# Nanobody interface review: putative repressor LexA

The target was the putative repressor LexA from *Ligilactobacillus equi*, possibly a single domain of it.

Target sequence: MDYAEHVKSSVAKYLAKHLAESNMTINAMAKDMNAKGYLIRPTTLANYFNGATMVPGSNALMIADYCGTSVDELLGAYVE

Starting nanobody, numbered sequentially like the target: QVQLVESGGGLVQTGGSLRLSCAASGRTISDYNIGWFRQAPGKEREFVSSITGIFNFTFYANSVKGRFTISRDNAKNTVYLQMNSLKAEDTAVYYCAAEDSGDIGIGRAESYDYWGQGTQVTVSS

Computed backbone of the complex, before any changes:
Amino acid sequence: MDYAEHVKSSVAKYLAKHLAESNMTINAMAKDMNAKGYLIRPTTLANYFNGATMVPGSNALMIADYCGTSVDELLGAYVE
Amino acid sequence: QVQLVESGGGLVQTGGSLRLSCAASGRTISDYNIGWFRQAPGKEREFVSSITGIFNFTFYANSVKGRFTISRDNAKNTVYLQMNSLKAEDTAVYYCAAEDSGDIGIGRAESYDYWGQGTQVTVSS
């Protein structure tokens, strides 16, 4: 398994799910996060969505907390 | 810039099936998130389905889940919308649209930068 590509794909999937469920754009999500004390730039979120950059652990925790999911789900941990 | 041409619309009976095609030219379709939207007369355009470019994630409006399937054929530079179990309420002009990596919005029409001309789908009883 390519762990880097797996994590990038999983993070992108959860960001896409959140945008679809909340009916937000990336910019709107970043603004909502910042208003709630989750400091992140819109370009940073866009890069995670596109798989351009690897999420650092601090941002993984922040995004999981904001989305109401676990870090394990965000990063694509297996349970089987 | 990418150009999108829809095809495959037509007249079909309730319960029938159609497959819409969205053929891209000028650019590679997998560089874009592709969405299908529809608009019935007198109504606002509504989201139907989308597929993301890089990772192939698919999304569906609740009204079409289980009946419609979006797919992409990179070799033909085309996205398809397979529509099964068609209902009268599916009657609309169907548009495909492309969204690059700018302000990404899965189900939001205003985030899509390039639009096809539309293809009419009419479902009769």
């Amino acid at each position: 398994m390519d762990y880097a590509e797996h994590v990038k794909s999983s993070v992108a999937k959860y960001l896409a799910k959140h945008l679809a469920e909340s009916n937000m754009t990336i910019n709107a999500m970043a603004k909502d996060m910042n208003a709630k004390g989750y400091l992140i730039r819109p370009t940073t979120l866009a890069n995670y969505f596109n798989g351009a950059t690897m999420v650092p652990g601090s941002n993984a925790l922040m995004i999981a907390d904001y989305c109401g999911t676990s870090v394990d789900e965000l990063l694509g941990a297996y349970v089987e | 810039q990418v150009q999108l041409v829809e095809s495959g619309g037509g007249l079909v009976q309730t319960g029938g099936s159609l497959r819409l095609s969205c053929a891209a030219s000028g650019r590679t379709i997998s560089d874009y998130n592709i969405g299908w939207f529809r608009q019935a007369p007198g109504k606002e355009r509504e989201f139907v389905s989308s597929i993301t470019g890089i990772f192939n994630f698919t999304f569906y409006a609740n009204s079409v889940k289980g009946r419609f399937t979006i797919s992409r054929d990179n070799a033909k530079n085309t996205v398809y919308l397979q529509m099964n179990s068609l209902k009268a309420e599916d009657t609309a002009v169907y548009y495909c649209a492309a969204e690059d990596s700018g302000d990404i919005g899965i189900g939001r029409a205003e985030s899509y930068d390039y639009w096809g001309q539309g293809t009419q789908v009419t479902v009769s009883s």

All structures and outcomes here came from computational prediction, and real binding may differ.

## CDR3 and the target surface around Ile26

The CDR3 swap p.Asp103Tyr made predicted binding much weaker than in the starting design. The binder's Asp103 had hydrogen-bonded to target Thr25 and Asn27, and to the backbone of Ile26 and Asn27. A small carboxylate suits such clustered polar groups, which a bulky ring probably could not engage. The mutant had no reliable pose.

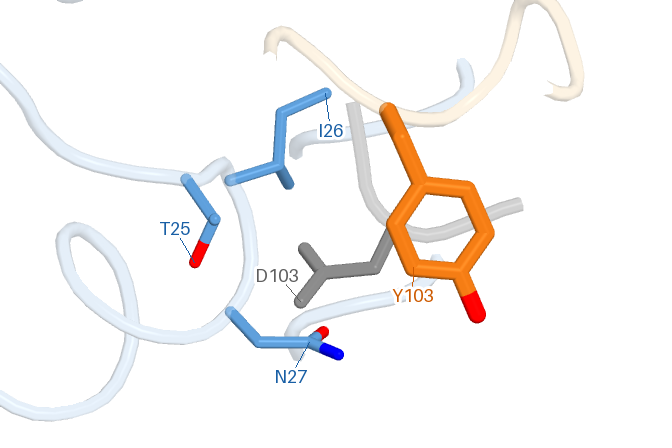
The p.Asp103Tyr swap beside target Thr25, Ile26 and Asn27, with the old side chain gray, the new one orange and target residues blue. Each close-up shows one of several predicted models, with close polar atoms joined by dashes; some don't hold up in repeat predictions, and the text doesn't count them.

With p.Gly107Thr, also in CDR3, computed binding went up. Glycine had only grazed target Asn23, whereas threonine hydrogen-bonded to it and packed against Ala20. A methyl and a hydroxyl on one short side chain seemed to match these nonpolar and polar neighbours. This mutant became the incumbent.

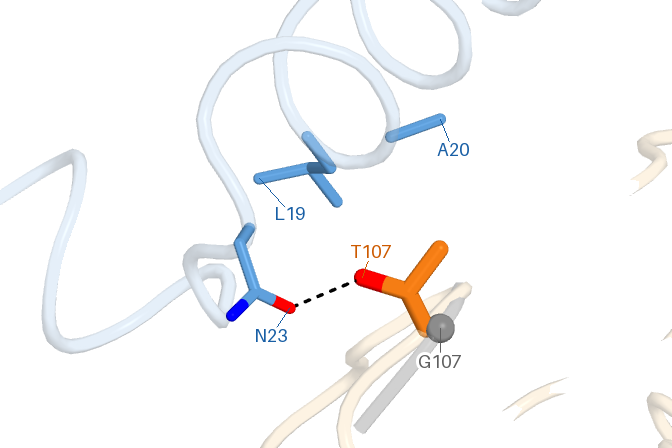
The p.Gly107Thr swap with target Leu19, Ala20 and Asn23.

The nearby p.Gly105Asp gave a far poorer predicted binder. Gly105 had lightly touched target Met24 and Thr25, and the mutant could not be placed with confidence. The loop may have lacked room for a side chain here, or needed a backbone shape that favors glycine.

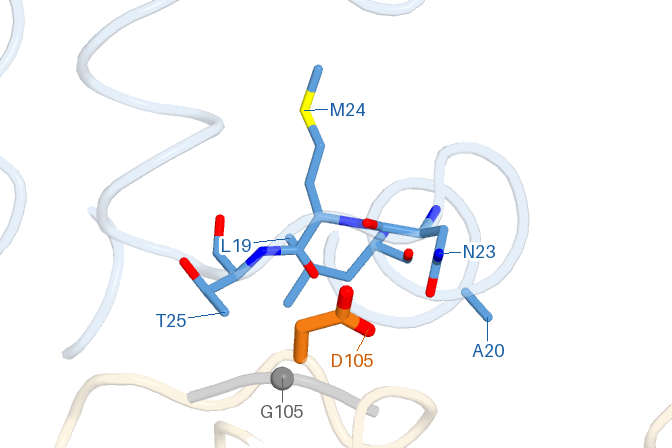
The p.Gly105Asp mutant laid onto the earlier pose, with target Asn23, Met24 and Thr25.

Pairing p.Phe59Trp in CDR2 with p.Asp103Pro sent computed binding sharply down. Phe59 had rested on target Ala16, Lys17 and Ala20, where tryptophan might have been too large. Proline removed the carboxylate at 103 and constrained the backbone. No dependable pose emerged, and the swaps' effects could not be separated.

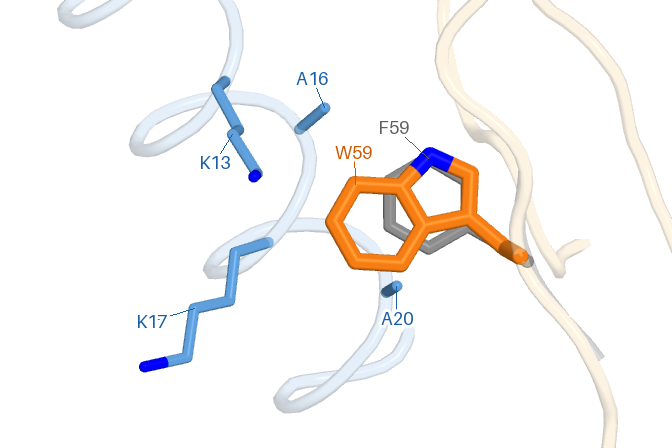
The p.Phe59Trp swap with target Lys13, Ala16, Lys17 and Ala20.

Predicted binding was weaker with p.Ile104Lys in CDR3. Like isoleucine, lysine made a backbone-to-backbone hydrogen bond with target Ile26 and packed on Ile26 and Phe49. The contacts alone did not explain the decline, though a charge beside these hydrophobic residues was plausibly costly.

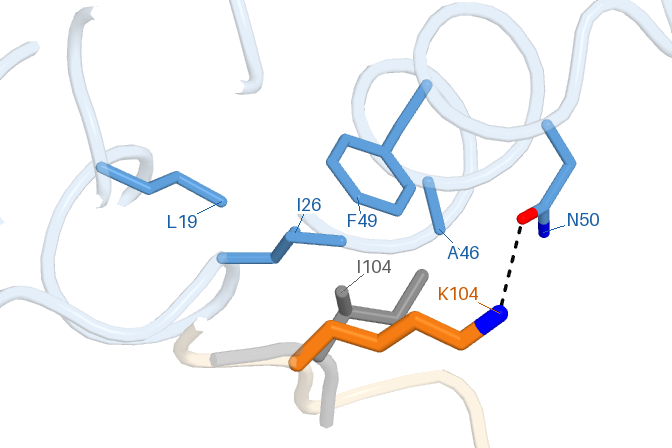
The p.Ile104Lys swap with target Ile26, Ala46 and Phe49.

## The target's N-terminal helix and the CDR2 and CDR3 contacts

In CDR2, p.Phe55Tyr produced a better predicted binder. Phenylalanine had packed on target Lys8, Ser9, Ala12 and Gly51. Tyrosine kept all but Lys8 and added a hydrogen bond to Glu5, suggesting that its hydroxyl reached a polar partner while the ring stayed seated. The swap joined Thr107 in the incumbent.

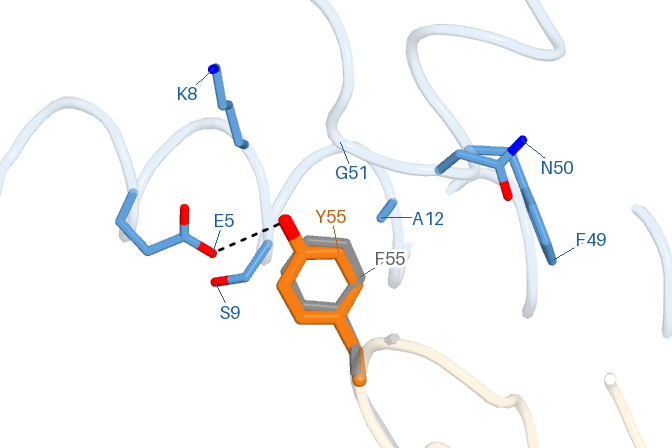
The p.Phe55Tyr swap with target Glu5, Lys8, Ser9, Ala12 and Gly51.

Computed binding fell steeply with p.Asp103Leu. Leucine, close to aspartate in shape but nonpolar, lost the hydrogen bonds to target residues 25–27 and merely brushed Asn27. The binder's Ile104 gained packing on target Ala46, evidently without compensating. Alongside the tyrosine result, this pointed to a need for aspartate's polar chemistry.

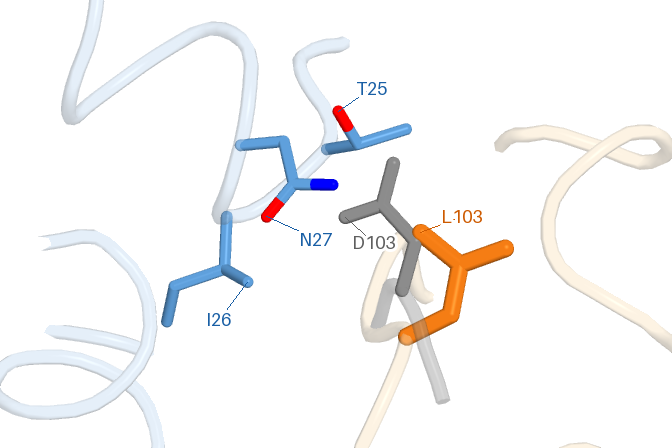
The p.Asp103Leu swap with target Thr25, Ile26 and Asn27.

The combination of p.Tyr55Gly and p.Arg108Val, in CDR2 and CDR3, was a much poorer predicted binder. Glycine gave up tyrosine's packing and its bond to target Glu5. Valine retained arginine's packing on target Asn23, Met24 and Thr25 but lost its hydrogen bond to the Asn23 backbone. Either loss could have contributed.

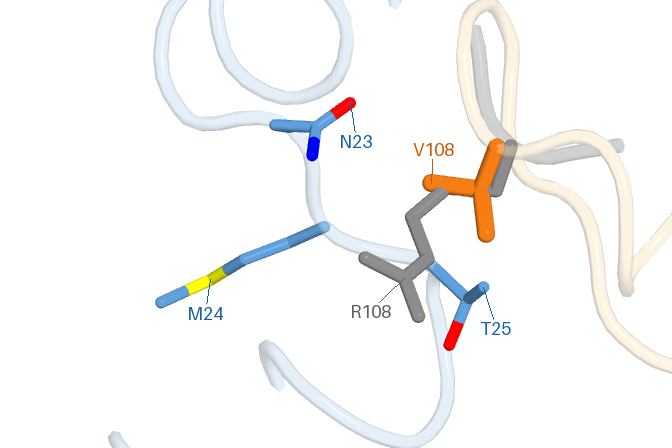
The p.Arg108Val swap with target Asn23, Met24 and Thr25.

The CDR2 swap p.Ile54Ser weakened predicted binding. Serine still packed on target Asn50, as isoleucine had, and added a hydrogen bond to its backbone. Elsewhere, however, the binder's Asp103 lost a hydrogen bond to target Asn27. The new bond apparently did not repay that loss and the smaller nonpolar surface.

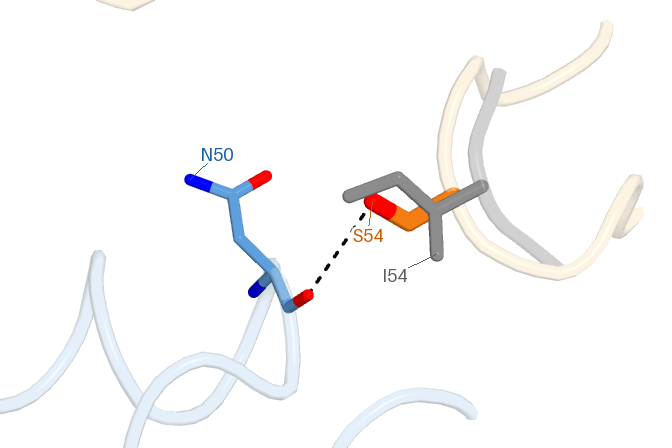
The p.Ile54Ser swap beside target Asn50.

With p.Thr107Phe, predicted binding was far weaker. The ring still lay against target Ala20 but could not reproduce threonine's hydrogen bond to Asn23. Since threonine also outperformed glycine, the position appeared to favor a compact, partly polar side chain.

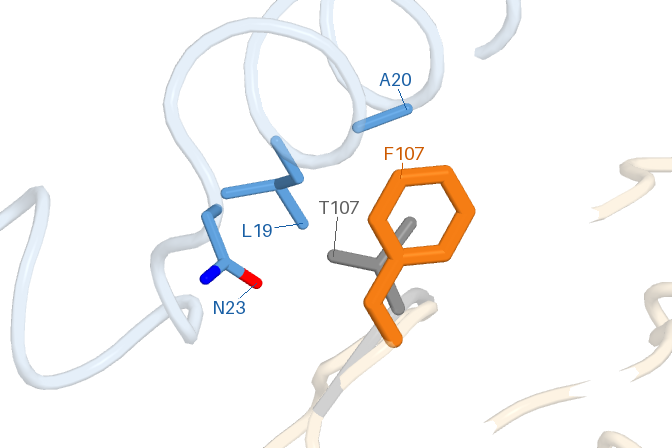
The p.Thr107Phe swap with target Leu19, Ala20 and Asn23.

For p.Tyr55Arg, computed binding dropped heavily. Arginine could in principle have paired with target Glu5, but the mutant's placement was uncertain. A flexible, charged chain was probably a poor substitute for a flat ring over Ser9, Ala12 and Gly51.

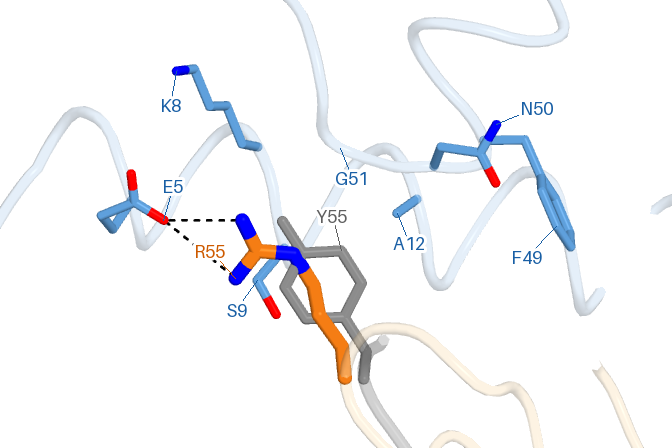
The p.Tyr55Arg swap with target Glu5, Ser9, Ala12 and Gly51.

## CDR1 and CDR3 around target Phe49

Together, p.Asn33Trp in CDR1 and p.Arg108Gln made a far poorer predicted binder. Tryptophan packed on target Phe49, which asparagine had only skimmed. Glutamine kept the hydrogen bond to the target's Asn23 backbone and the packing on Asn23 and Thr25, but lost Met24. These modest contact changes did not account for so large a decline, and neither swap was tested alone.

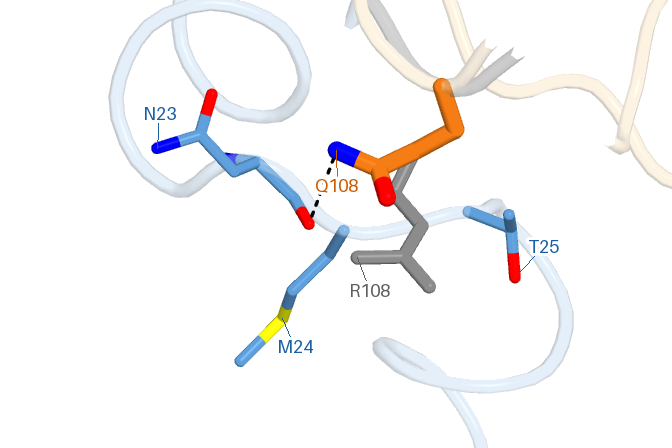
The p.Arg108Gln swap with target Asn23, Met24 and Thr25.

The CDR3 pair p.Ile104Val and p.Asp113Asn left predicted binding about the same. Valine preserved the backbone hydrogen bond to target Ile26 and the packing on Phe49, but no longer packed on Ile26. Neither residue at 113 made steady contact. A shorter hydrophobic residue seemed tolerable at 104, at least in this pairing, and the incumbent stayed.

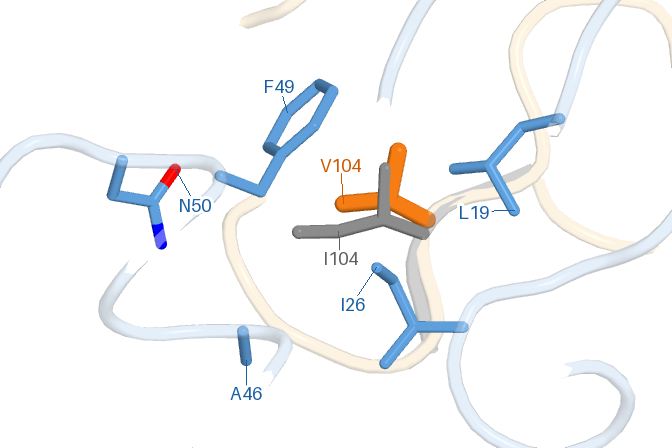
The p.Ile104Val swap with target Leu19, Ile26 and Phe49.

On its own, p.Asn33Asp drove computed binding far down. Asparagine's faint contact with target Phe49 disappeared, and aspartate found no lasting partner. That small loss hardly explained the result. A charge near the hydrophobic patch, or a disturbance of the binder's loops, might have been responsible.

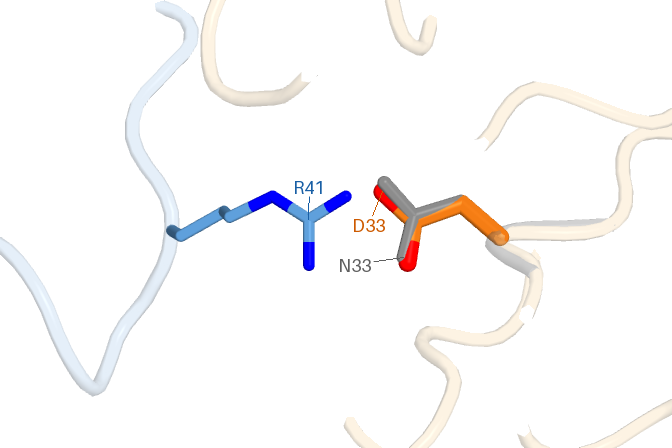
The p.Asn33Asp swap with target Arg41, the old binder laid onto the new pose.

## CDR2 near target Asn50 and Gly51, and the CDR3 flanks

The adjacent CDR2 swaps p.Gly53Arg and p.Ile54Val strengthened predicted binding. Arginine just reached target Asn50, where glycine had made no steady contact, and valine kept isoleucine's packing on that residue. Across the interface, the binder's Ile104 gained packing on target Ala46, while Arg108 lost its hydrogen bond to the Asn23 backbone. A subtle reseating may have helped, but neither swap could be credited alone. Both entered the incumbent.

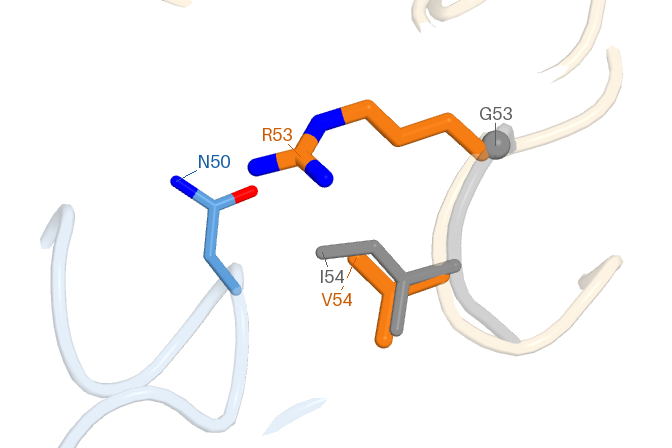
The p.Ile54Val and p.Gly53Arg swaps beside target Asn50.

Computed binding was essentially unchanged by p.Glu110Ser in CDR3. Neither side chain touched the target consistently. The binder's Arg108 regained its hydrogen bond to the target's Asn23 backbone without evident benefit, suggesting that this bond counted for little. The swap was not kept.

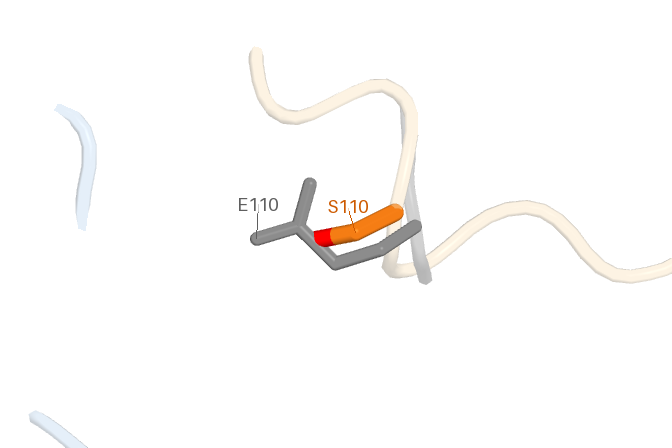
The p.Glu110Ser swap, with no target residue near enough to draw.

Combining p.Tyr55Pro with p.Gly105Arg made predicted binding much weaker, with no trustworthy pose. Proline removed the ring and hydroxyl that had engaged the target's N-terminal helix, and arginine put a long chain where glycine had grazed target Met24 and Thr25. Both were plausible causes, given earlier results at these positions.

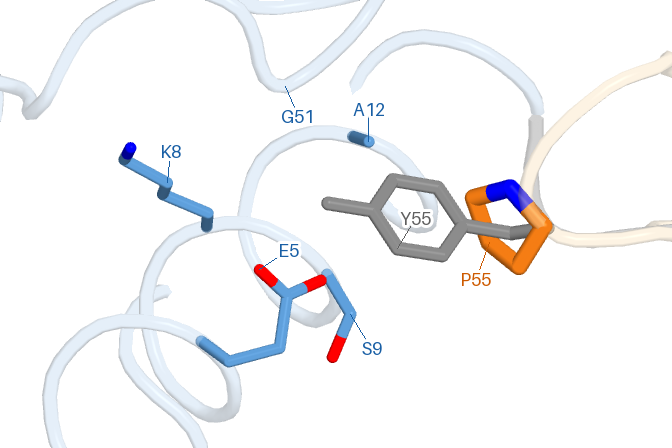
The p.Tyr55Pro swap, laid onto the earlier pose, with target Glu5, Ser9, Ala12 and Gly51.

## The assembled interface

The best design carried p.Gly53Arg, p.Ile54Val, p.Phe55Tyr and p.Gly107Thr. It was a far better predicted binder than the start, with a confidently modelled interface.

Final sequence: QVQLVESGGGLVQTGGSLRLSCAASGRTISDYNIGWFRQAPGKEREFVSSITRVYNFTFYANSVKGRFTISRDNAKNTVYLQMNSLKAEDTAVYYCAAEDSGDIGITRAESYDYWGQGTQVTVSS

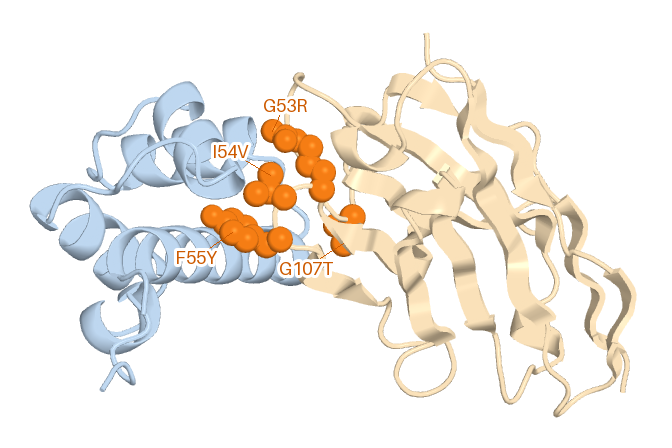
The final complex, with the target pale blue, the binder pale orange and side chains that differ from the start as orange spheres.

In CDR3, the predictions favored aspartate at binder position 103, hydrogen-bonding to target residues 25–27, and a branched hydrophobic residue at 104 against Ile26, Ala46 and Phe49. They also favored glycine at 105 and threonine at 107, bridging target Ala20 and Asn23. Ile106, never varied, packed on target Ala16, Ala20 and Phe49. Arg108 lay against target Asn23 and Thr25, though its own contribution was never isolated.

In CDR2, they favored tyrosine at 55, covering target Ser9, Ala12 and Gly51 while bonding to Glu5. Beside target Asn50 they preferred a branched nonpolar residue at 54, best as valine paired with Arg53. Phe57 and Phe59 extended the aromatic packing along the target helix from Ala12 to Ala20, but neither was varied alone.

The predictions argued against removing the carboxylate at 103 or the ring at 55, adding charge at 33, 104 or 105, and placing a bulky aromatic at 107. New hydrogen bonds were favored where the surrounding packing was largely preserved or extended.